Researcher: The target is Pseudomonas topoisomerase II, possibly a single domain: MRTAKSMLLALAILSPLSAFAYTTDEVKATTVIKEHQTSVQKYAAIHNKPMPEIKEYTYGMKLDVAKVIRKSPDLQTCSVMPKLMTYEDSKGKLNTVQYQVLGGCRNSQ

The starting antibody Fv, numbered sequentially along each chain: VH: QVQLVQSGAEVKKPGSSVKVSCKVSGGSFRNYHYNWVRQAPGQGLEWMGRIIPQLEETNYAQKFQGRVTITADESTSTAYMELSSLRSEDTAVYYCARAGEKGRSHIWGQGTMVTVSS VL: DIQMTQSPSSLSASVGDRVTITCQASQDIGSYLNWYQHKPGKAPNLLISDASKLQTGVPSRFSGSGSGTHFTFTISSLQPEDIATYYCQHDTLSSPGTFGQGTKLEIK

In silico complex, binder last:
Amino acid sequence: MRTAKSMLLALAILSPLSAFAYTTDEVKATTVIKEHQTSVQKYAAIHNKPMPEIKEYTYGMKLDVAKVIRKSPDLQTCSVMPKLMTYEDSKGKLNTVQYQVLGGCRNSQ
Amino acid sequence: QVQLVQSGAEVKKPGSSVKVSCKVSGGSFRNYHYNWVRQAPGQGLEWMGRIIPQLEETNYAQKFQGRVTITADESTSTAYMELSSLRSEDTAVYYCARAGEKGRSHIWGQGTMVTVSS
Amino acid sequence: DIQMTQSPSSLSASVGDRVTITCQASQDIGSYLNWYQHKPGKAPNLLISDASKLQTGVPSRFSGSGSGTHFTFTISSLQPEDIATYYCQHDTLSSPGTFGQGTKLEIK
């Protein structure tokens, strides 16, 4: 179920996957984002902090990481998948960055 | 002027492990990406993996998955590459490189010769 | 992992010659391709980034072009100090930093 967050729409823009791979990988990617954002929303509410917007990580960005709160789990796939990291900066503000990584599968040659 | 200074040459027996260090001096450490590349005698350059300290991310070439571990120590501005279950074909010069914009490896360490022989 | 195939694997040319090396990627990599020069006993030296961007301090006789899956590296007038092995490489955040197998350049 793609519920609600603009992050899910941004991920869906990552076509052009094949119809098979697209469906399976889209479900995995949606789940990664959903679980991450649900966990962060709970943390933000408990600590009375605003829910951070997702920013795309790019090479050379300088991140003020004082405390890592949550990283989305590594997936065992052979395709490119989203990764999210939520952290507190030195001012105590929550930040979330999203980037793409290869899954952790091992292919035969 | 940023320099990447690697640990010295090593001679290892098959089946053992090696851990090569790469110290960054004269510049920032955590905000960059670090690649590990090797070259065996008579062979080309071979990418082994990278670490992104500020994201706590590592990526490995499929060939080395399960044998290589890349780590970083921000307090000493040092990246490490450990290769286990060494074989004679792992004899090579191992380089660390700091990736700049778009993955360009601009700054390289001097290389570390690792010899695996019985 | 993306594969990078260089042609030729070795090349012999005279001083003053135009030298051309090609690199083929196994899938579309846009313009995210680098060219390195590697001399024995030294670390690799980045010459060209983004398929065509000449690095600071690199002589203008070096150039690169291409996008997608086919890339070309050219030395317009070969000099004696250009003896080296040349590598193409694709390295982005979402990919392995794969090198081509290299092209060994010698002077006749």

Modeller: All structures and binding outcomes here are predictions, with no measured affinities behind them.

Researcher: What do VH H33M, R50A and Q54L do together?

Modeller: VH H33 hydrogen-bonds and packs with target Y57 and Y59, while VH R50 has no steady contact. VH Q54 hydrogen-bonds to target Y57 and the M61 and L63 backbone. The candidate is predicted to diminish binding. The pose shifts, with methionine against target Y59 and leucine against L63 and V65. Lost hydrogen bonds probably matter, though no mutation is isolated.

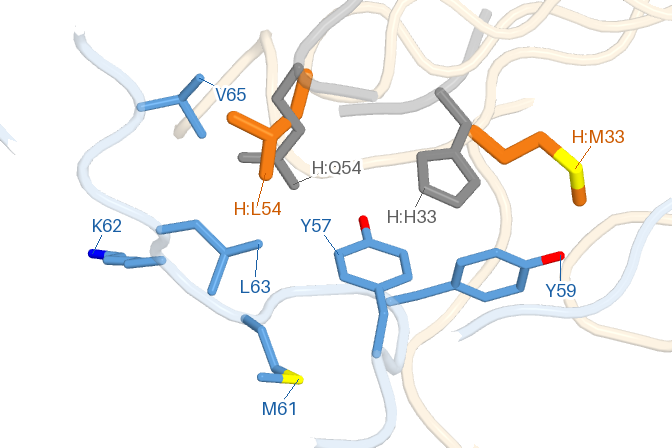
VH Q54L and H33M near target Y57, Y59, L63 and V65, with old side chains gray, new ones orange and target residues blue. Dashes in these pictures mark polar contacts in a single prediction; the text follows the consensus of the predictions, so the two can differ.

Researcher: And VH Q54P alone, replacing that hydrogen-bonding glutamine in CDR-H2?

Modeller: Predicted binding diminishes. In a shifted pose, proline keeps the glutamine's packing on target L63 but has no side-chain amide to bond with, the likely cost.

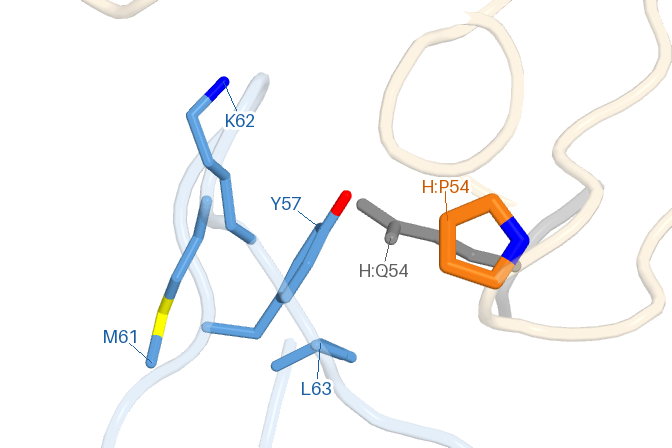
VH Q54P with target Y57, M61, K62 and L63.

Researcher: What about VH N59V?

Modeller: This CDR-H2 asparagine has no lasting target contact. Predicted binding is essentially unchanged, so the template stays. Although the pose moves, valine also finds no partner, which probably explains the tolerance.

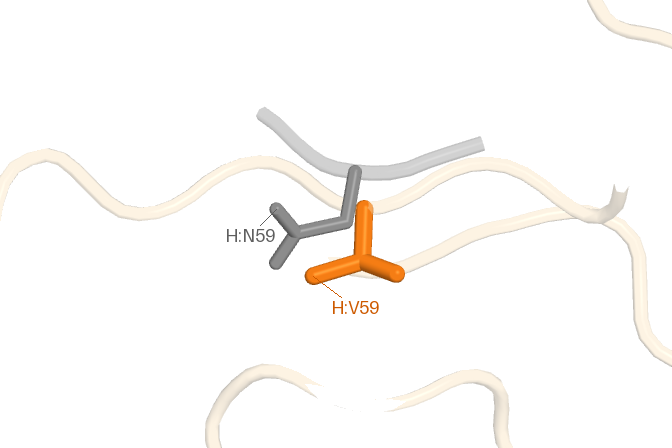
VH N59V, with the old binder overlaid on the new pose and no target residue close enough to draw.

Researcher: How about VH I52P and G103S with VL L93V?

Modeller: VH I52 grazes target Y57, VH G103 grazes Y59, and VL L93 packs against both tyrosines. The combination is predicted to diminish binding sharply. No reliable pose emerges. Proline might distort CDR-H2, or valine might fall short of the rings, but the effects are inseparable.

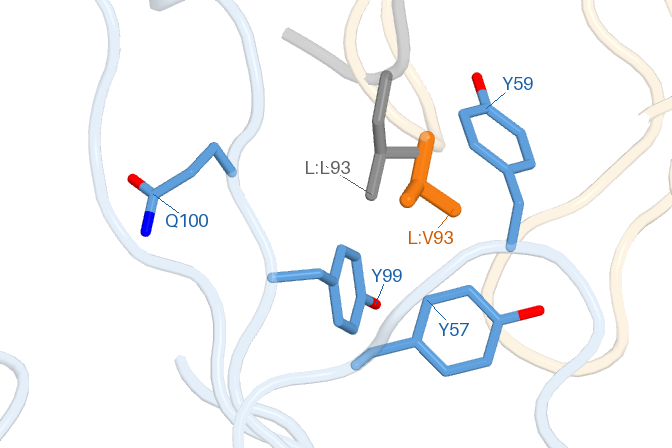
VL L93V with target Y57, Y59, Y99 and Q100.

Researcher: What does VH G100F do?

Modeller: This CDR-H3 glycine only brushes target Y59. A large drop in binding is predicted, and the pose becomes uncertain. The loop may need glycine's flexibility or lack room for a ring.

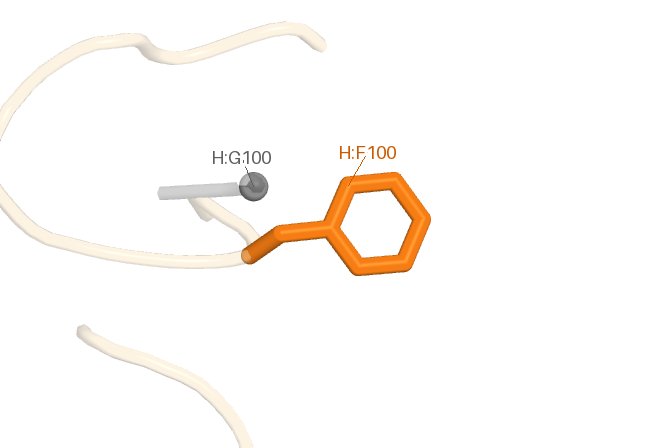
VH G100F overlaid on the template's pose, with no target residue close enough to draw.

Researcher: And VH I52V?

Modeller: Isoleucine sits at the edge of target Y57, and shortening it leaves predicted binding about level. The pose shifts, but valine makes the same glancing contact, so the extra carbon seems dispensable. The template keeps isoleucine.

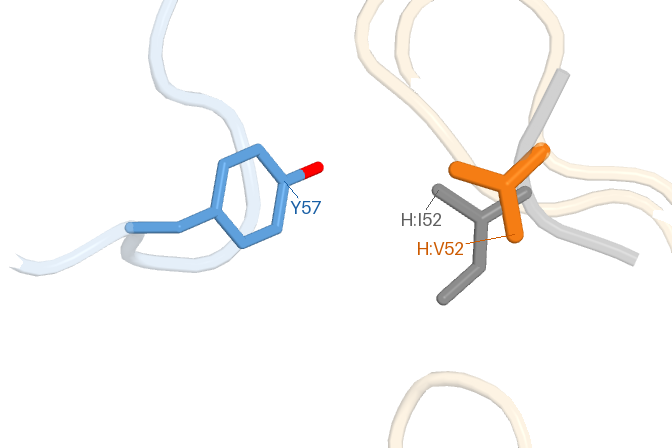
VH I52V beside target Y57.

Researcher: What happens with VL T92V?

Modeller: This CDR-L3 threonine lightly touches target Y59. The mutation is predicted to boost binding, and the candidate becomes the template. In a shifted pose, valine packs against target V80, V101 and L102, while VH L55 gains target M85. Swapping a hydroxyl for a methyl plausibly suits that hydrophobic patch.

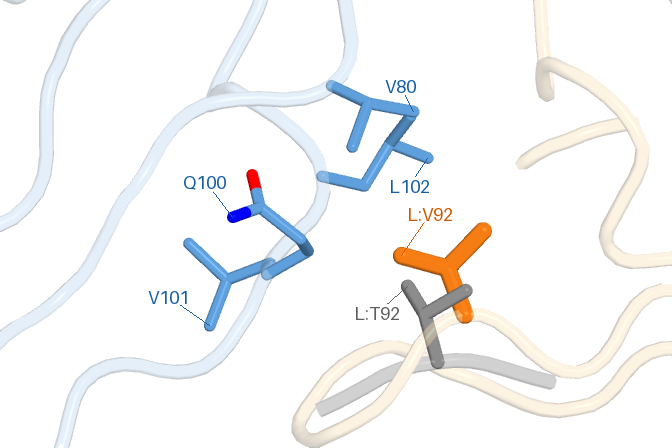
VL T92V with target V80, Q100, V101 and L102, the old binder overlaid on the new pose.

Researcher: How does VH Q54P fare on this template?

Modeller: Glutamine still bonds to target Y57 and the M61 and L63 backbone. Proline is again predicted to diminish binding. It retains only the packing, and VH R30 and N31 lose their bonds to the target backbone too. The glutamine may help position neighbouring CDR-H1.

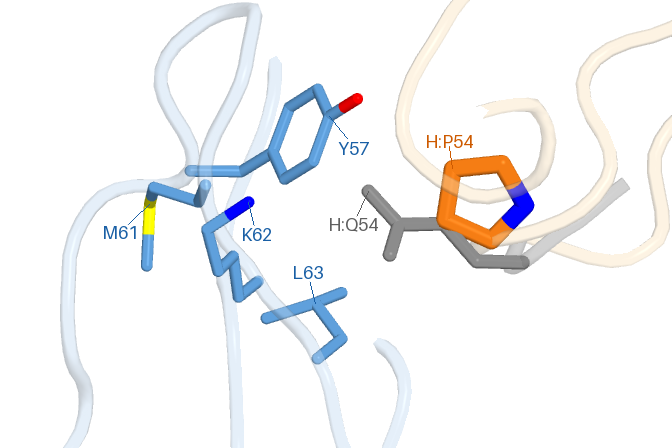
VH Q54P with target Y57, M61, K62 and L63.

Researcher: What about VH R30Y and L55D with VL S94K?

Modeller: VH R30 bonds to the target L63 backbone, VH L55 packs among target Y57, M85 and Y99, and VL S94 rests on target V101. Predicted binding diminishes greatly, leaving no dependable pose. Placing charges against hydrophobic surfaces is a plausible cause, though the individual contributions are unknown.

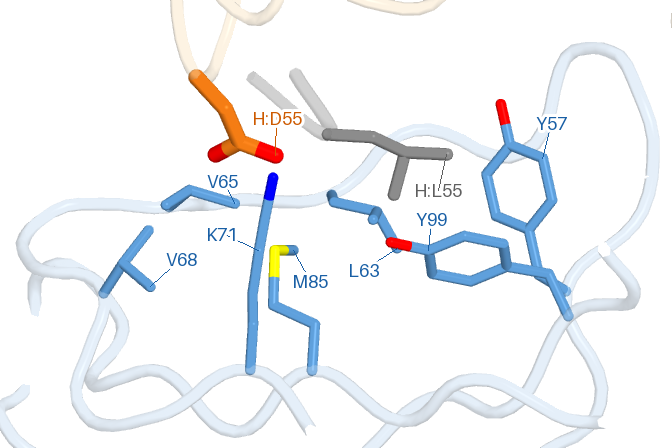
VH L55D overlaid on the template's pose, near target Y57, K71, M85 and Y99.

Researcher: And VH N31D?

Modeller: This CDR-H1 asparagine bonds to the target G60 backbone and lies against K62. Aspartate is predicted to diminish binding. It gains a salt bridge to target K62 but loses the G60 bond. An exposed charge pair may not compensate for losing the amide, which can donate hydrogen bonds.

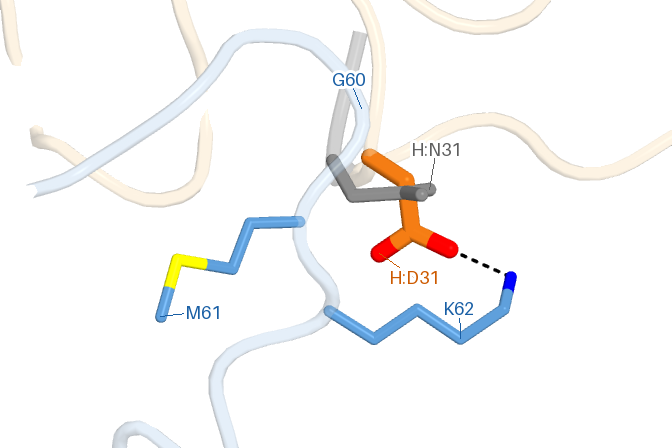
VH N31D with target G60, M61 and K62.

Researcher: What comes of VH S28G with VL D91Y and S94T?

Modeller: VH S28 skims target K62, VL D91 has no stable contact, and VL S94 meets target V101. Together, the mutations diminish predicted binding. Threonine keeps its contact, glycine and tyrosine make no steady ones, and VL Q27 leaves target L102. These modest differences don't clearly explain the result.

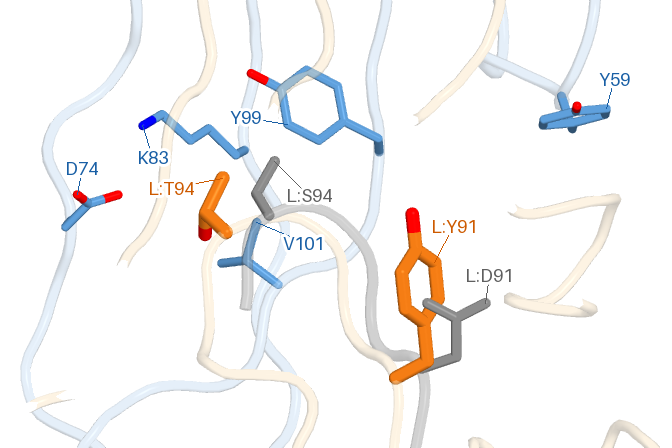
VL S94T and D91Y with target Y59, K83, Y99 and V101.

Researcher: How about VH Y32Q with VL Q27L and L93N?

Modeller: VH Y32 lies against target G60, VL Q27 against target L102, and VL L93 against target Y57 and Y99. Little change in binding is predicted, and the template stands. The new glutamine bonds to target Y59, leucine reaches C78, and asparagine keeps Y99 while bonding to the Q100 backbone. These gains may offset lost packing.

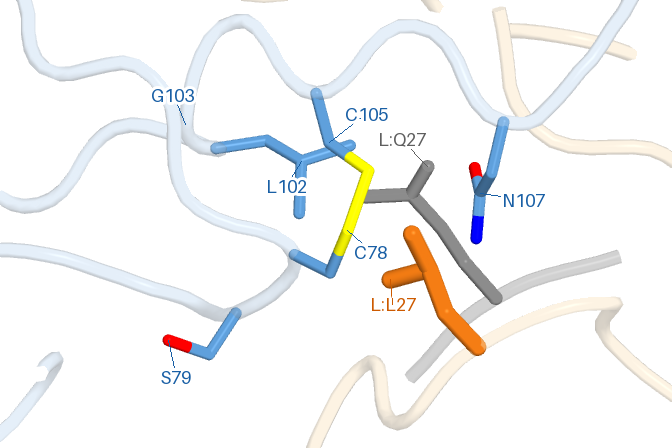
VL Q27L near target C78, S79 and L102.

Researcher: What do VH Q54W, L55Y and E57Q do?

Modeller: VH Q54 supplies its hydrogen bonds and VH L55 its hydrophobic packing, while VH E57 forms salt bridges with target K71 and K83 and bonds to Y99. The prediction is severely diminished binding, without a credible pose. Bulky rings could crowd the site, and glutamine cannot form salt bridges; either might contribute.

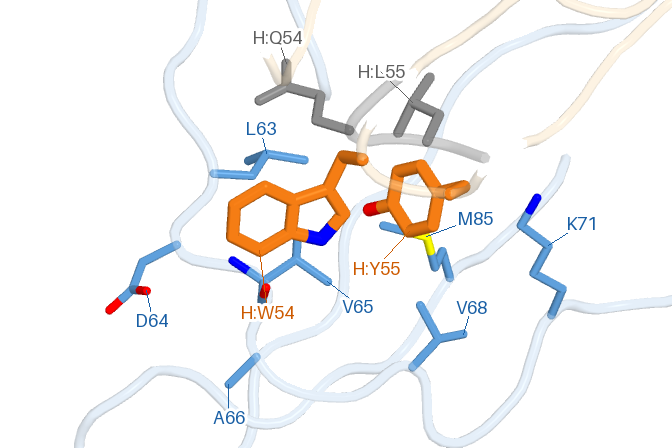
VH L55Y and Q54W overlaid on the template's pose, near target L63, V65, K71 and M85.

Researcher: And VH E56L and A99P with VL D28E?

Modeller: VH E56 bonds to target K71 through its own backbone, VH A99 has no regular contact, and VL D28 skirts target C78, S79, V80 and L102. This candidate is predicted to boost binding and becomes the template. Leucine keeps the backbone bond and adds packing on target V68. Proline packs against target Y59 and bonds to it through the backbone, while VL E28 stays peripheral. The VH mutations look the likelier contributors, but neither is isolated.

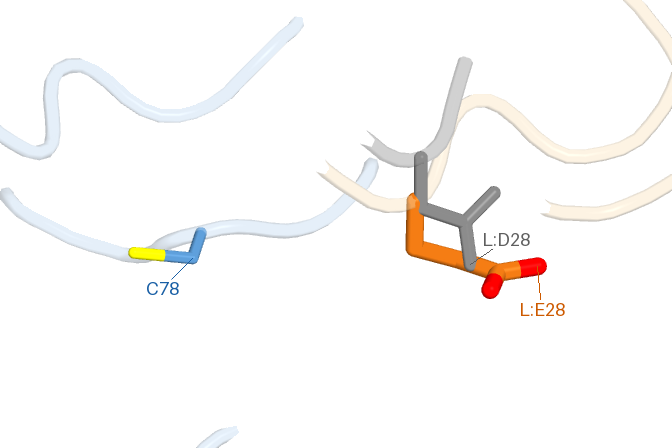
VL D28E beside target C78.

Researcher: What about VH L56R, replacing the leucine against target V68?

Modeller: Predicted binding falls steeply. Arginine keeps the leucine's contacts and adds a bond to the target V65 backbone, but VH H33 loses its bond to target Y57, and VH P99 its bond to Y59. A long cation near target K71 may unsettle the fit.

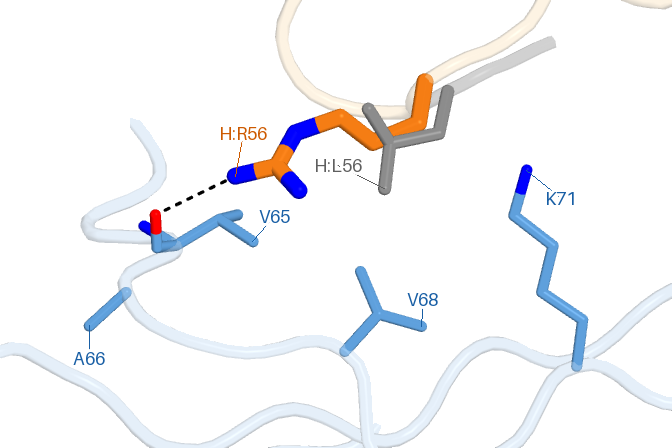
VH L56R with target V65, A66, V68 and K71.

Researcher: How does VH N31D fare on this template?

Modeller: Asparagine still bonds to the target G60 backbone and touches K62. Here the mutation is predicted to diminish binding substantially. Aspartate bridges to K62 and bonds to G60 backbone to backbone, but VH H33 and P99 lose their tyrosine bonds, and VH L55 leaves target M85. Again the salt bridge seems poor compensation.

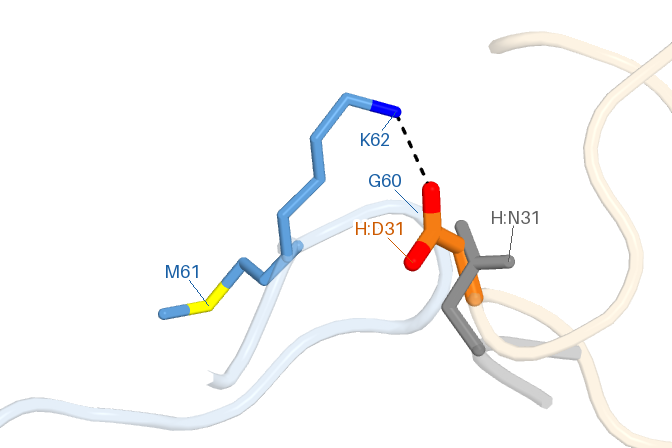
VH N31D with target G60, M61 and K62.

Researcher: Which design is best overall?

Modeller: The template carrying VH E56L and A99P with VL D28E and T92V. It has a confident modelled interface and is predicted to bind better than the start: VH: QVQLVQSGAEVKKPGSSVKVSCKVSGGSFRNYHYNWVRQAPGQGLEWMGRIIPQLLETNYAQKFQGRVTITADESTSTAYMELSSLRSEDTAVYYCARPGEKGRSHIWGQGTMVTVSS VL: DIQMTQSPSSLSASVGDRVTITCQASQEIGSYLNWYQHKPGKAPNLLISDASKLQTGVPSRFSGSGSGTHFTFTISSLQPEDIATYYCQHDVLSSPGTFGQGTKLEIK

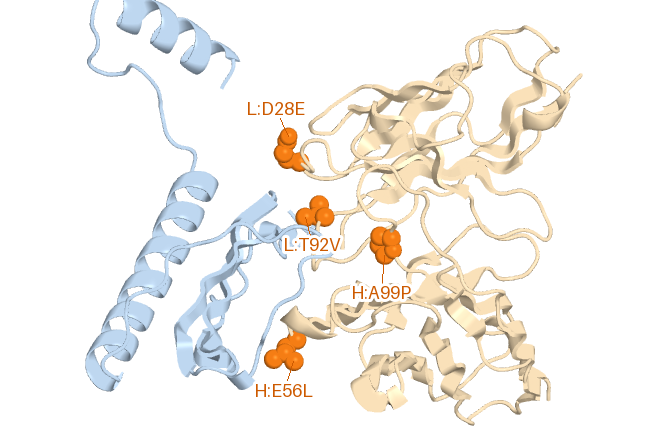
The final complex, with the target pale blue, the binder pale orange and side chains that differ from the start as orange spheres.

Researcher: What does this target want from a binder?

Modeller: The predictions favor hydrogen bonds to the target loop from Y57 to L63, supplied by VH R30, N31, H33 and Q54, with the neutral amides at VH 31 and 54 best supported. Hydrophobic side chains suit the neighbouring surfaces: VL V92 against target V80, V101 and L102, VH L55 against target M85 and Y99, and VH L56 against target V68. VH E57 complements target K71 and K83, and VH P99 meets target Y59, though neither is tested alone.

The predictions argue against proline at VH 54, aspartate at VH 31, arginine at VH 56 and phenylalanine in place of VH G100. Less certainly, they discourage rings at VH 54 and 55 and new charges facing hydrophobic patches. An added salt bridge or hydrogen bond is not favored when it comes at the expense of existing bonds to the target loop.